Designing a nanobody against a DUF3846 domain-containing protein

Our target is a DUF3846 domain-containing protein from Bacillota, possibly a single domain of it: MKDDNKIRVLKIEPGKMPYEKEMVNDLEGIQAEVGGFFECVYLEDGCIAVVNEEGKLNGMELNRRIGNDIIAGPFFICGDSEDGEFVSLTDVECEKYMGEFKGIPEFSGDEPEAQPRMTFISFKY

Our starting binder is this nanobody: EVQLLESGGGEVQPGGSLRLSCAASGFTIRRYLMSWYRQAPGKQREWVSEIFPGSITEYAESVKGRFTISRDNAKNTLYLQMSSLRAEDTAVYYCAKTRHVLGEIEVLHWGQGTLVTVKP

The two are predicted to dock like this:
């Protein structure tokens, strides 16, 4: 088995300090890390926070703020290649995001950003 | 405004190959779940393939091993490379900007479609 399918990421779980880990870089591996289907939040330096796209709808624990949103559930940070692939963080990127997310916030649950966005099933043609 | 413009359809013999293109504007395709669907005459539109951010791909069982979804982020263009084509692959093929919600797929925008005909 080749090791090409593994990447080094910064894992961030609700209520916990961030930590480095390796993960399998395929759909099953990503779903194992975030607890379901995922979406991406693109960070200022080009790294990506990969988050559960239904975390708030599924009632997952509130985790961290990113920009104007509160992320629910576990997520990870990885790099982004020119070809749009998820890639390992560099040591510098790991240190940066470890420092950024080491604080463990408290949420009341009443924040506007803590509410799930309602999505309706689209009508198809 | 979001637009999706498919091209590359045509007539092929069984066992042949085609590459479909979907030129996107109004958004950056690398950031979204992009999908191909198809609709054979008289049938419902069906999911064919999807590509997630991070270039993670998934395929309908009927096309696995024969079709490859990809994208060129510099050209903001989605592709479907089709090979080993069969008569049952005859359909109008649609590019779509999509997302997963509550165990379902929401289609945010459809393309116009491009016809693929595999001759008997």
């Amino acid at each position: 088995m080749k090791d090409d399918n593994k990447i080094r990421v910064l894992k961030i779980e609700p209520g916990k300090m961030p930590y480095e880990k390796e993960m399998v870089n395929d759909l099953e591996g990503i779903q194992a890390e975030v607890g379901g289907f995922f979406e991406c939040v693109y960070l200022e330096d080009g790294c990506i926070a990969v988050v559960n796209e239904e975390g708030k709808l599924n009632g997952m624990e509130l985790n961290r703020r990113i920009g104007n949103d509160i992320i629910a559930g576990p997520f990870f940070i990885c790099g982004d290649s020119e070809d749009g692939e998820f890639v390992s963080l560099t040591d510098v990127e790991c240190e940066k995001y470890m420092g950024e997310f080491k604080g463990i916030p408290e949420f009341s649950g009443d924040e506007p950003e803590a509410q799930p966005r309602m999505t309706f099933i689209s009508f198809k043609y | 405004e979001v637009q999706l413009l498919e091209s590359g359809g045509g007539e092929v013999q069984p066992g042949g190959s085609l590459r479909l293109s979907c030129a996107a504007s109004g958004f950056t395709i690398r950031r979204y779940l992009m999908s191909w669907y198809r609709q054979a005459p008289g049938k419902q539109r069906e999911w064919v393939s999807e590509i997630f951010p991070g270039s993670i791909t998934e395929y309908a069982e009927s096309v696995k091993g024969r079709f490859t979804i990809s994208r060129d982020n510099a050209k903001n263009t989605l592709y479907l490379q089709m090979s080993s084509l069969r008569a049952e692959d005859t359909a109008v093929y649609y590019c779509a900007k999509t997302r997963h919600v509550l165990g379902e797929i929401e289609v945010l925008h459809w393309g116009q479609g491009t016809l693929v005909t595999v001759k008997p």

At the site, the nanobody's CDR2 loop lays F52, P53, I56 and E58 across a largely hydrophobic patch that includes target L27, I30, F37, F38 and C40, while binder G54 and S55 hydrogen-bond to the backbone of target G84. From CDR1, R30 forms a salt bridge with target D80. From CDR3, H100 rests against target F37, and L102 meets target E54 and L57.

Residues are numbered sequentially along each chain, not by an antibody scheme, and every change is in the binder. All structures and outcomes here are computed predictions, untested by experiment. We compare each variant with the best so far, which we call the working design.

We begin with F52→Y and I56→F. Carrying these, the binder is predicted to bind about as well as the starting design. The phenylalanine keeps isoleucine's contacts with target D26, L27 and I30 and extends to N25 and F86. The tyrosine stays on target L27 and F38 but leaves F37. A wider footprint need not bring an advantage, and we keep the starting design.

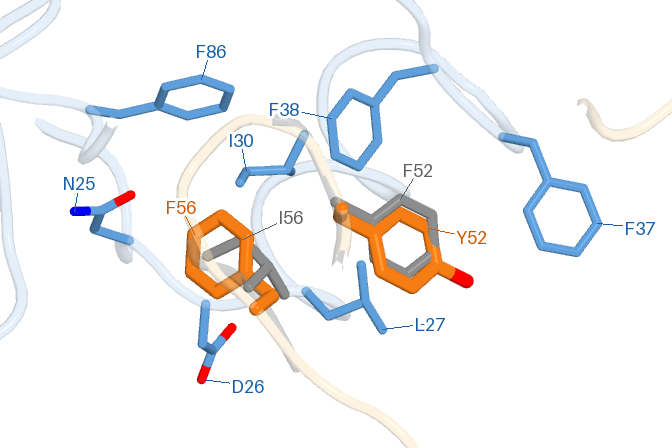
I56→F and F52→Y beside target L27, I30, F37, F38 and F86, with old side chains in gray, new ones in orange and target residues in blue. Throughout, dashed lines are the polar contacts of just the one model drawn; a bond that most other predictions lack is treated as absent in the text.

Next we evaluate T28→I, I56→F, V101→G and L102→G, which together neither help nor hurt predicted binding. Binder F56 spreads out as before, position 28 stays clear of the target, and 101 only grazes it. Glycine at 102 gives up target L57 but keeps the hydrogen bond to target E54, which needs only the binder's backbone. Binder R30 loses its bond to target S81. Gains and losses may cancel, and nothing is carried forward.

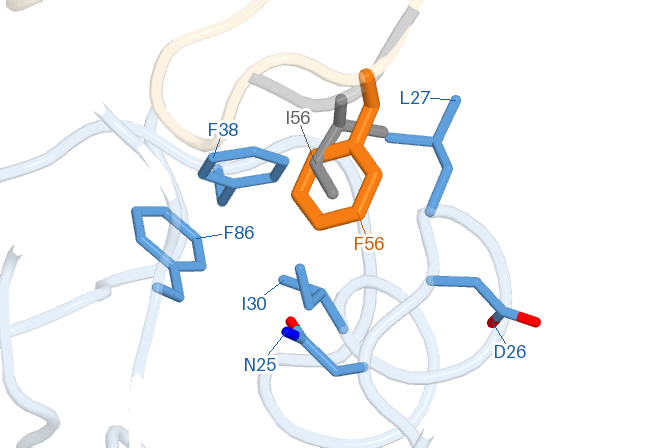
I56→F among target N25, D26, L27, I30 and F86.

The combination I56→W, E58→M, V101→Q and V107→S appears highly detrimental to modelled binding. No reliable pose emerges, so we have no new contacts to read. Binder I56 and E58 both sat against target L27, and tryptophan may be too bulky there, but we cannot single it out. The working design stands.

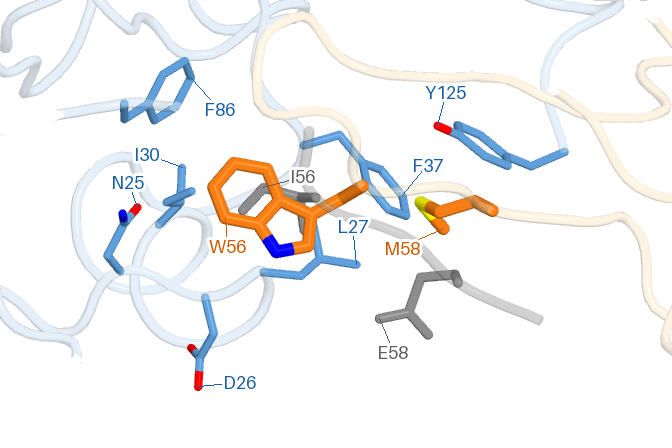
I56→W and E58→M with target D26, L27, I30 and F86.

Carrying F52→Y, S55→L, I56→F and V101→R, the binder is predicted to bind better. The aromatic pair repeats its contacts from the first variant. Leucine at 55 trades serine's hydrogen bonds for packing against target G84. Where valine only brushed target E54, the long arginine at 101 lies against target L57 and M118 and bonds to the backbone of R117. Since the aromatic pair alone was neutral, the gain probably involves L55, R101 or both. All four changes enter the working design.

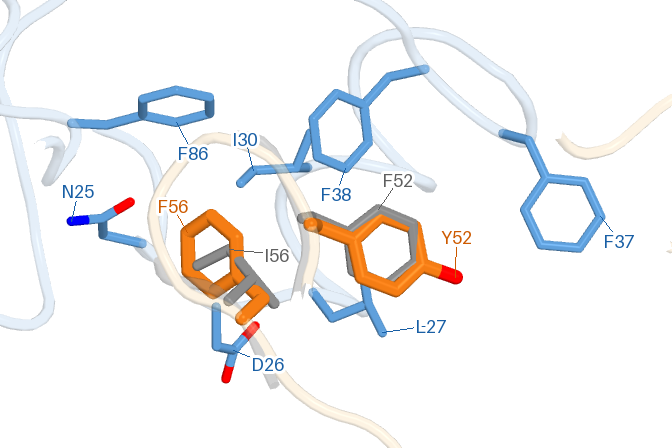
I56→F and F52→Y with target N25, L27, I30, F38 and F86.

Now we evaluate L55→K, R99→F and G103→L, which hurt predicted binding badly. The lysine stays on target G84 and adds a salt bridge to E85. Phenylalanine at 99 replaces a hydrogen bond to target T119 with packing, and position 103 grazes target F37 instead of E54. The pose also shifts. An attractive new charge pair does not guarantee a better interface, and we discard the set.

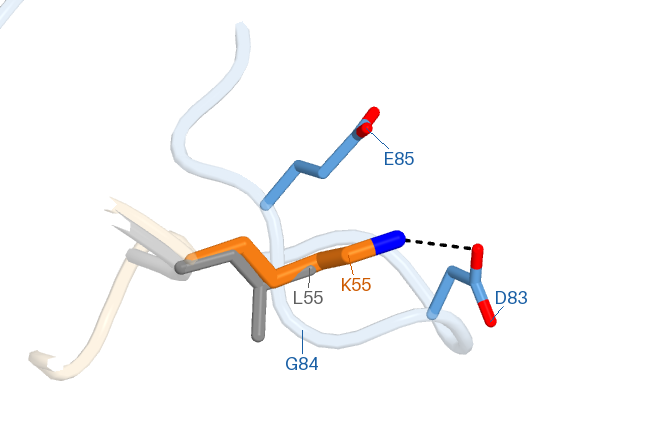
L55→K next to target D83, G84 and E85.

The set R31→N, Y52→F, F56→T and L108→F appears very damaging to predicted binding. The binder can no longer be placed with confidence. Previously its R31 lay on target Y42, its F56 covered the hydrophobic patch, and its L108 had no lasting contact. Phenylalanine at 52 served in the starting design, so the smaller, polar residues at 56 and 31 are likelier suspects. We keep none of these.

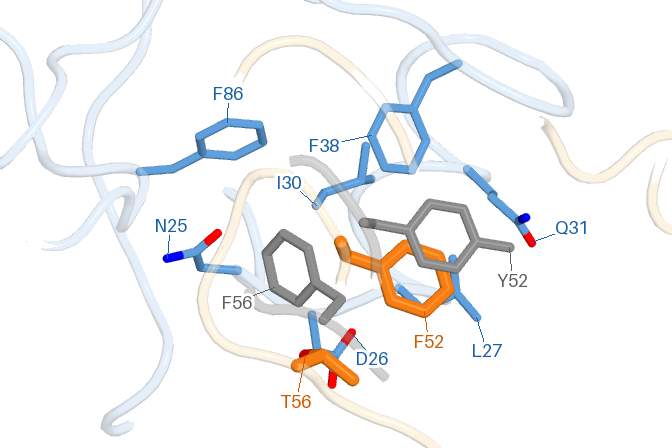
F56→T and Y52→F with target L27, I30, F38 and F86.

With E58→R, L102→G and I105→L, the binder is expected to bind better than the working design. The contacts hardly explain why: position 58 still leans on target L27, the backbone at 102 still bonds to target E54, and 105 stays out of steady contact. Replacing a negative charge with a positive one may suit this acidic target, though that is an inference. We carry all three forward.

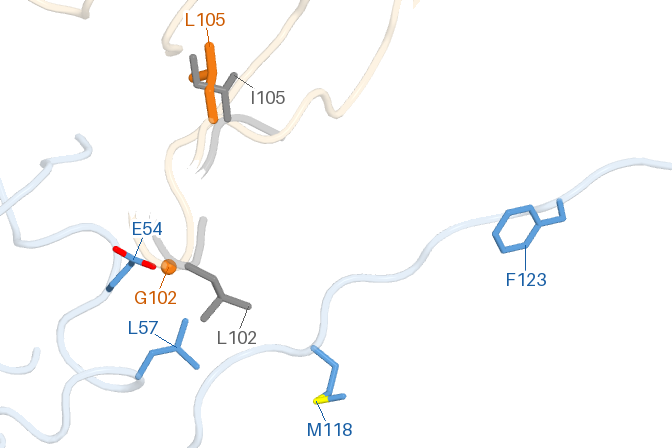
L102→G and I105→L with target E54, L57, M118 and F123.

We then evaluate L33→N, L55→G, R58→E and E106→V, which sharply weaken computed binding. Binder L55 by now covers target G84 and E85, whereas glycine scarcely reaches G84, and binder P53 comes away from target F86. Position 58 stays on target L27, and 33 has no stable contact either way. New contacts from binder V106, Y52 and R71, to target I121, F37 and G84 respectively, evidently do not compensate. The working design is unchanged.

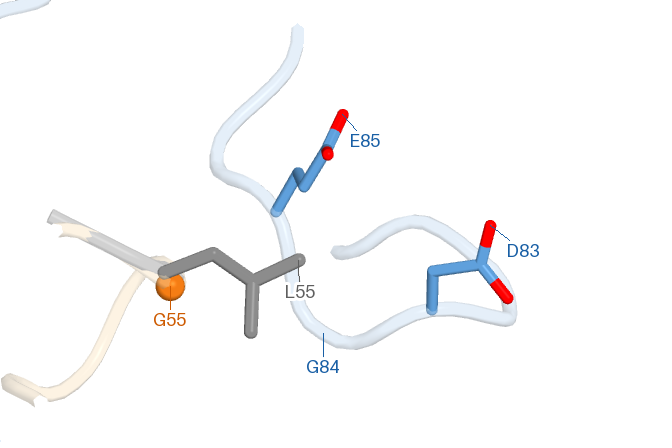
L55→G beside target D83, G84 and E85.

Together, L55→G, R58→E, H100→Y and E106→V appear strongly detrimental to predicted binding. Tyrosine preserves histidine's packing on target F37 and its backbone bond to target E53, while V106 finds no steady partner. Binder R71 and R99 gain hydrogen bonds, but the leucine's packing and the contact between binder P53 and target F86 disappear again. That recurring loss suggests the CDR2 changes contribute, and we leave this variant behind.

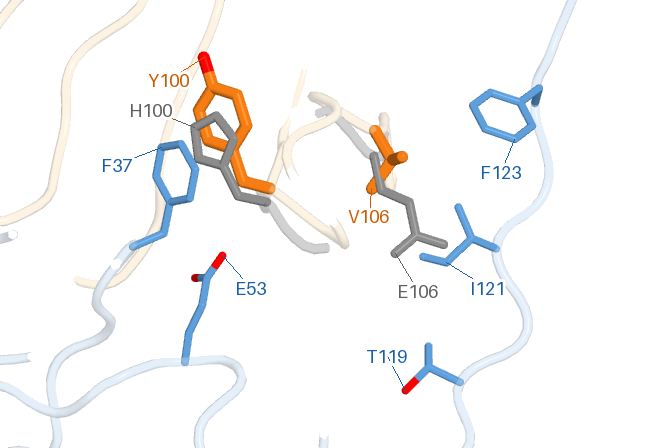
H100→Y and E106→V with target F37, E53, T119 and I121.

Carrying T28→I and E106→V, the binder is predicted to bind better. Neither position touches the target steadily, before or after, so direct contacts offer no explanation. Elsewhere, binder R99 gains a bond to the backbone of target E53, and binder R30 loses one to target S81. Shedding another negative charge may help, but neither change is tested alone. Both join the working design.

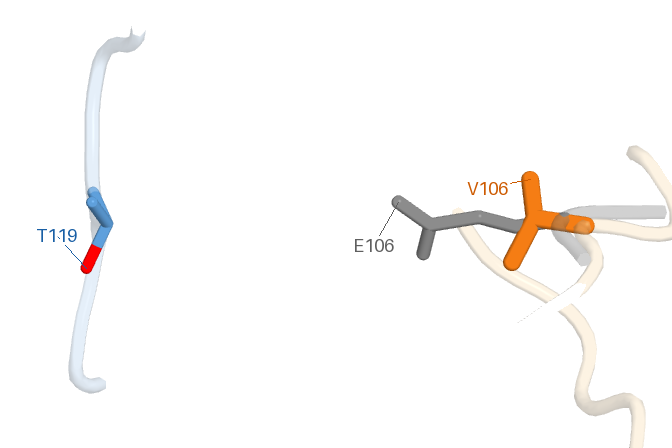
E106→V shown with target T119.

Next we evaluate L55→G and V106→Y, which hurt modelled binding. Unlike valine, the tyrosine reaches target I121, and binder R45, W110 and R71 pick up target Y125, F123 and G84 respectively. Yet glycine again gives up the packing at 55, and binder P53 again leaves target F86. The added contacts seem unable to make up for this, so we keep L55 and V106.

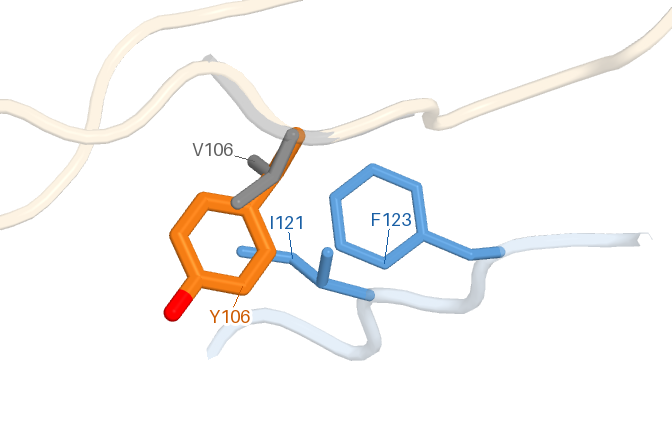
V106→Y alongside target I121 and F123.

The pair L55→G and R58→E appears detrimental to predicted binding. Glutamate still touches target L27, and we see the familiar pattern: less packing on target G84 and E85, binder P53 off target F86, and binder R71 bonded to target G84. The drop is smaller than when this pair came with L33→N or H100→Y, hinting that those had costs of their own, although the working design has since changed. L55 and R58 stay.

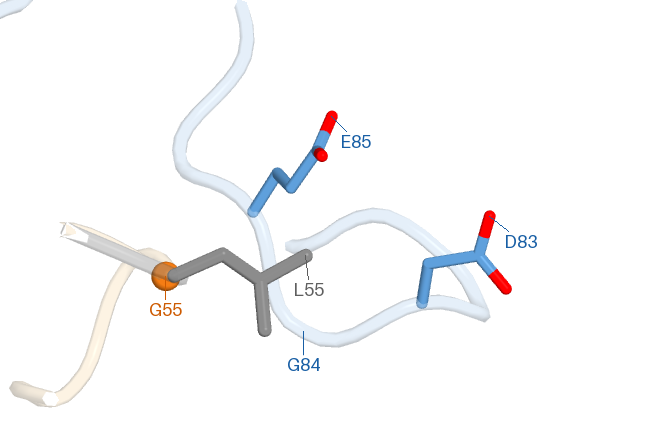
L55→G with the target stretch D83, G84 and E85.

With H100→R and R101→Q, the binder is expected to bind far worse. Arginine at 100 retains the packing on target F37 and the backbone bond to target E53, but loses the bond that histidine's side chain now makes to E53. Binder R101 only skims target E54 at this stage, and glutamine does little more. Histidine's compact ring may fit particularly well, though the change at 101 could also matter. We adopt neither.

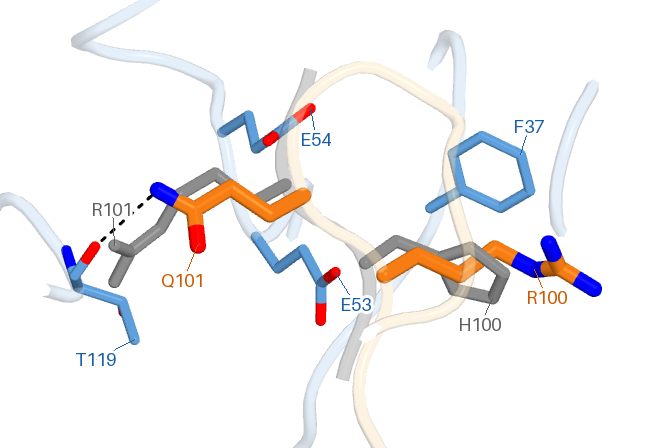
H100→R and R101→Q near target F37, E53 and E54.

We evaluate F56→A and H100→P, which greatly weaken predicted binding. There is no trustworthy pose, so we reason from what is removed. Alanine lacks the ring that covered target L27, I30 and F86, and proline has neither histidine's polar ring nor a backbone NH to offer target E53. Either loss could be responsible, and both changes are dropped.

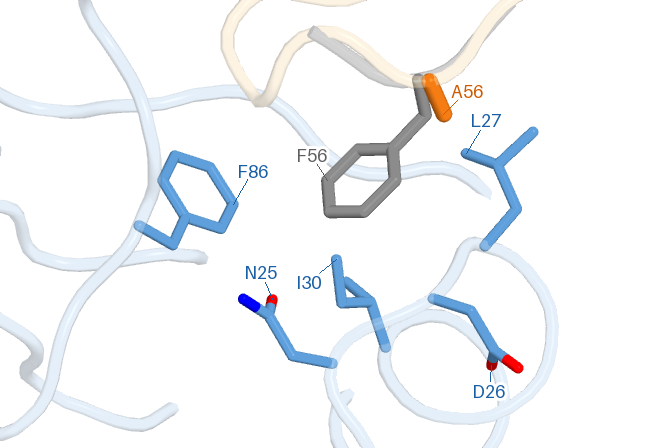
F56→A, laid onto the working design's pose, with target N25, D26, L27, I30 and F86.

The pair Y52→W and P53→W appears severely detrimental to computed binding. Both tryptophans keep the old contacts, with W52 adding target F37 and W53 adding target E39, so lost contacts are not the explanation. Two large rings may crowd the surface, or the loop may need proline's rigidity. The working design stays as it is.

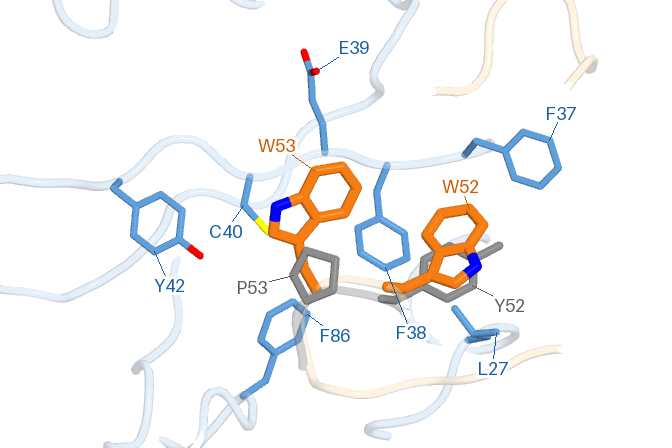
Y52→W and P53→W with target L27, F37, F38, E39 and C40.

The best design overall is therefore the tenth variant, predicted to bind far better than the start, with a confidently modelled interface. It carries T28→I, F52→Y, S55→L, I56→F, E58→R, V101→R, L102→G, I105→L and E106→V.

Here is its sequence: EVQLLESGGGEVQPGGSLRLSCAASGFIIRRYLMSWYRQAPGKQREWVSEIYPGLFTRYAESVKGRFTISRDNAKNTLYLQMSSLRAEDTAVYYCAKTRHRGGELVVLHWGQGTLVTVKP

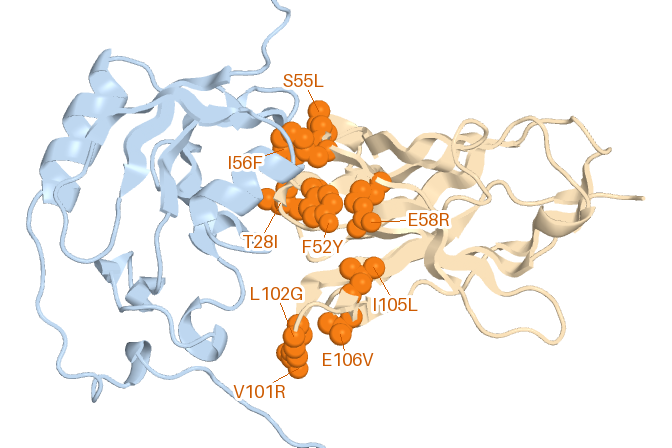
The whole final complex, with the target in pale blue, the binder in pale orange and side chains that differ from the start as orange spheres.

So what does this target want from a binder? Bearing in mind that changes always came in groups, the predictions favor a CDR2 that covers the hydrophobic patch around target L27, I30, F38 and F86, with tyrosine or perhaps phenylalanine at 52, proline at 53 and phenylalanine at 56. Beside these, binder G54 bonds to the backbone of target G84, and leucine at 55 supplies packing. In CDR3 they favor histidine at 100, meeting target F37 and E53, while glycine suffices at 102 for the backbone bond to target E54. In CDR1, arginines at 30 and 31 engage target D80 and Y42.

The predictions also lean toward a less acidic binder, with arginine at 58 and 101 and valine at 106. They disfavor the combinations that put tryptophan into CDR2, glycine or lysine at 55, a small residue at 56, or a replacement for histidine at 100. Above all, they favor preserving the fit of this core over collecting extra contacts around it.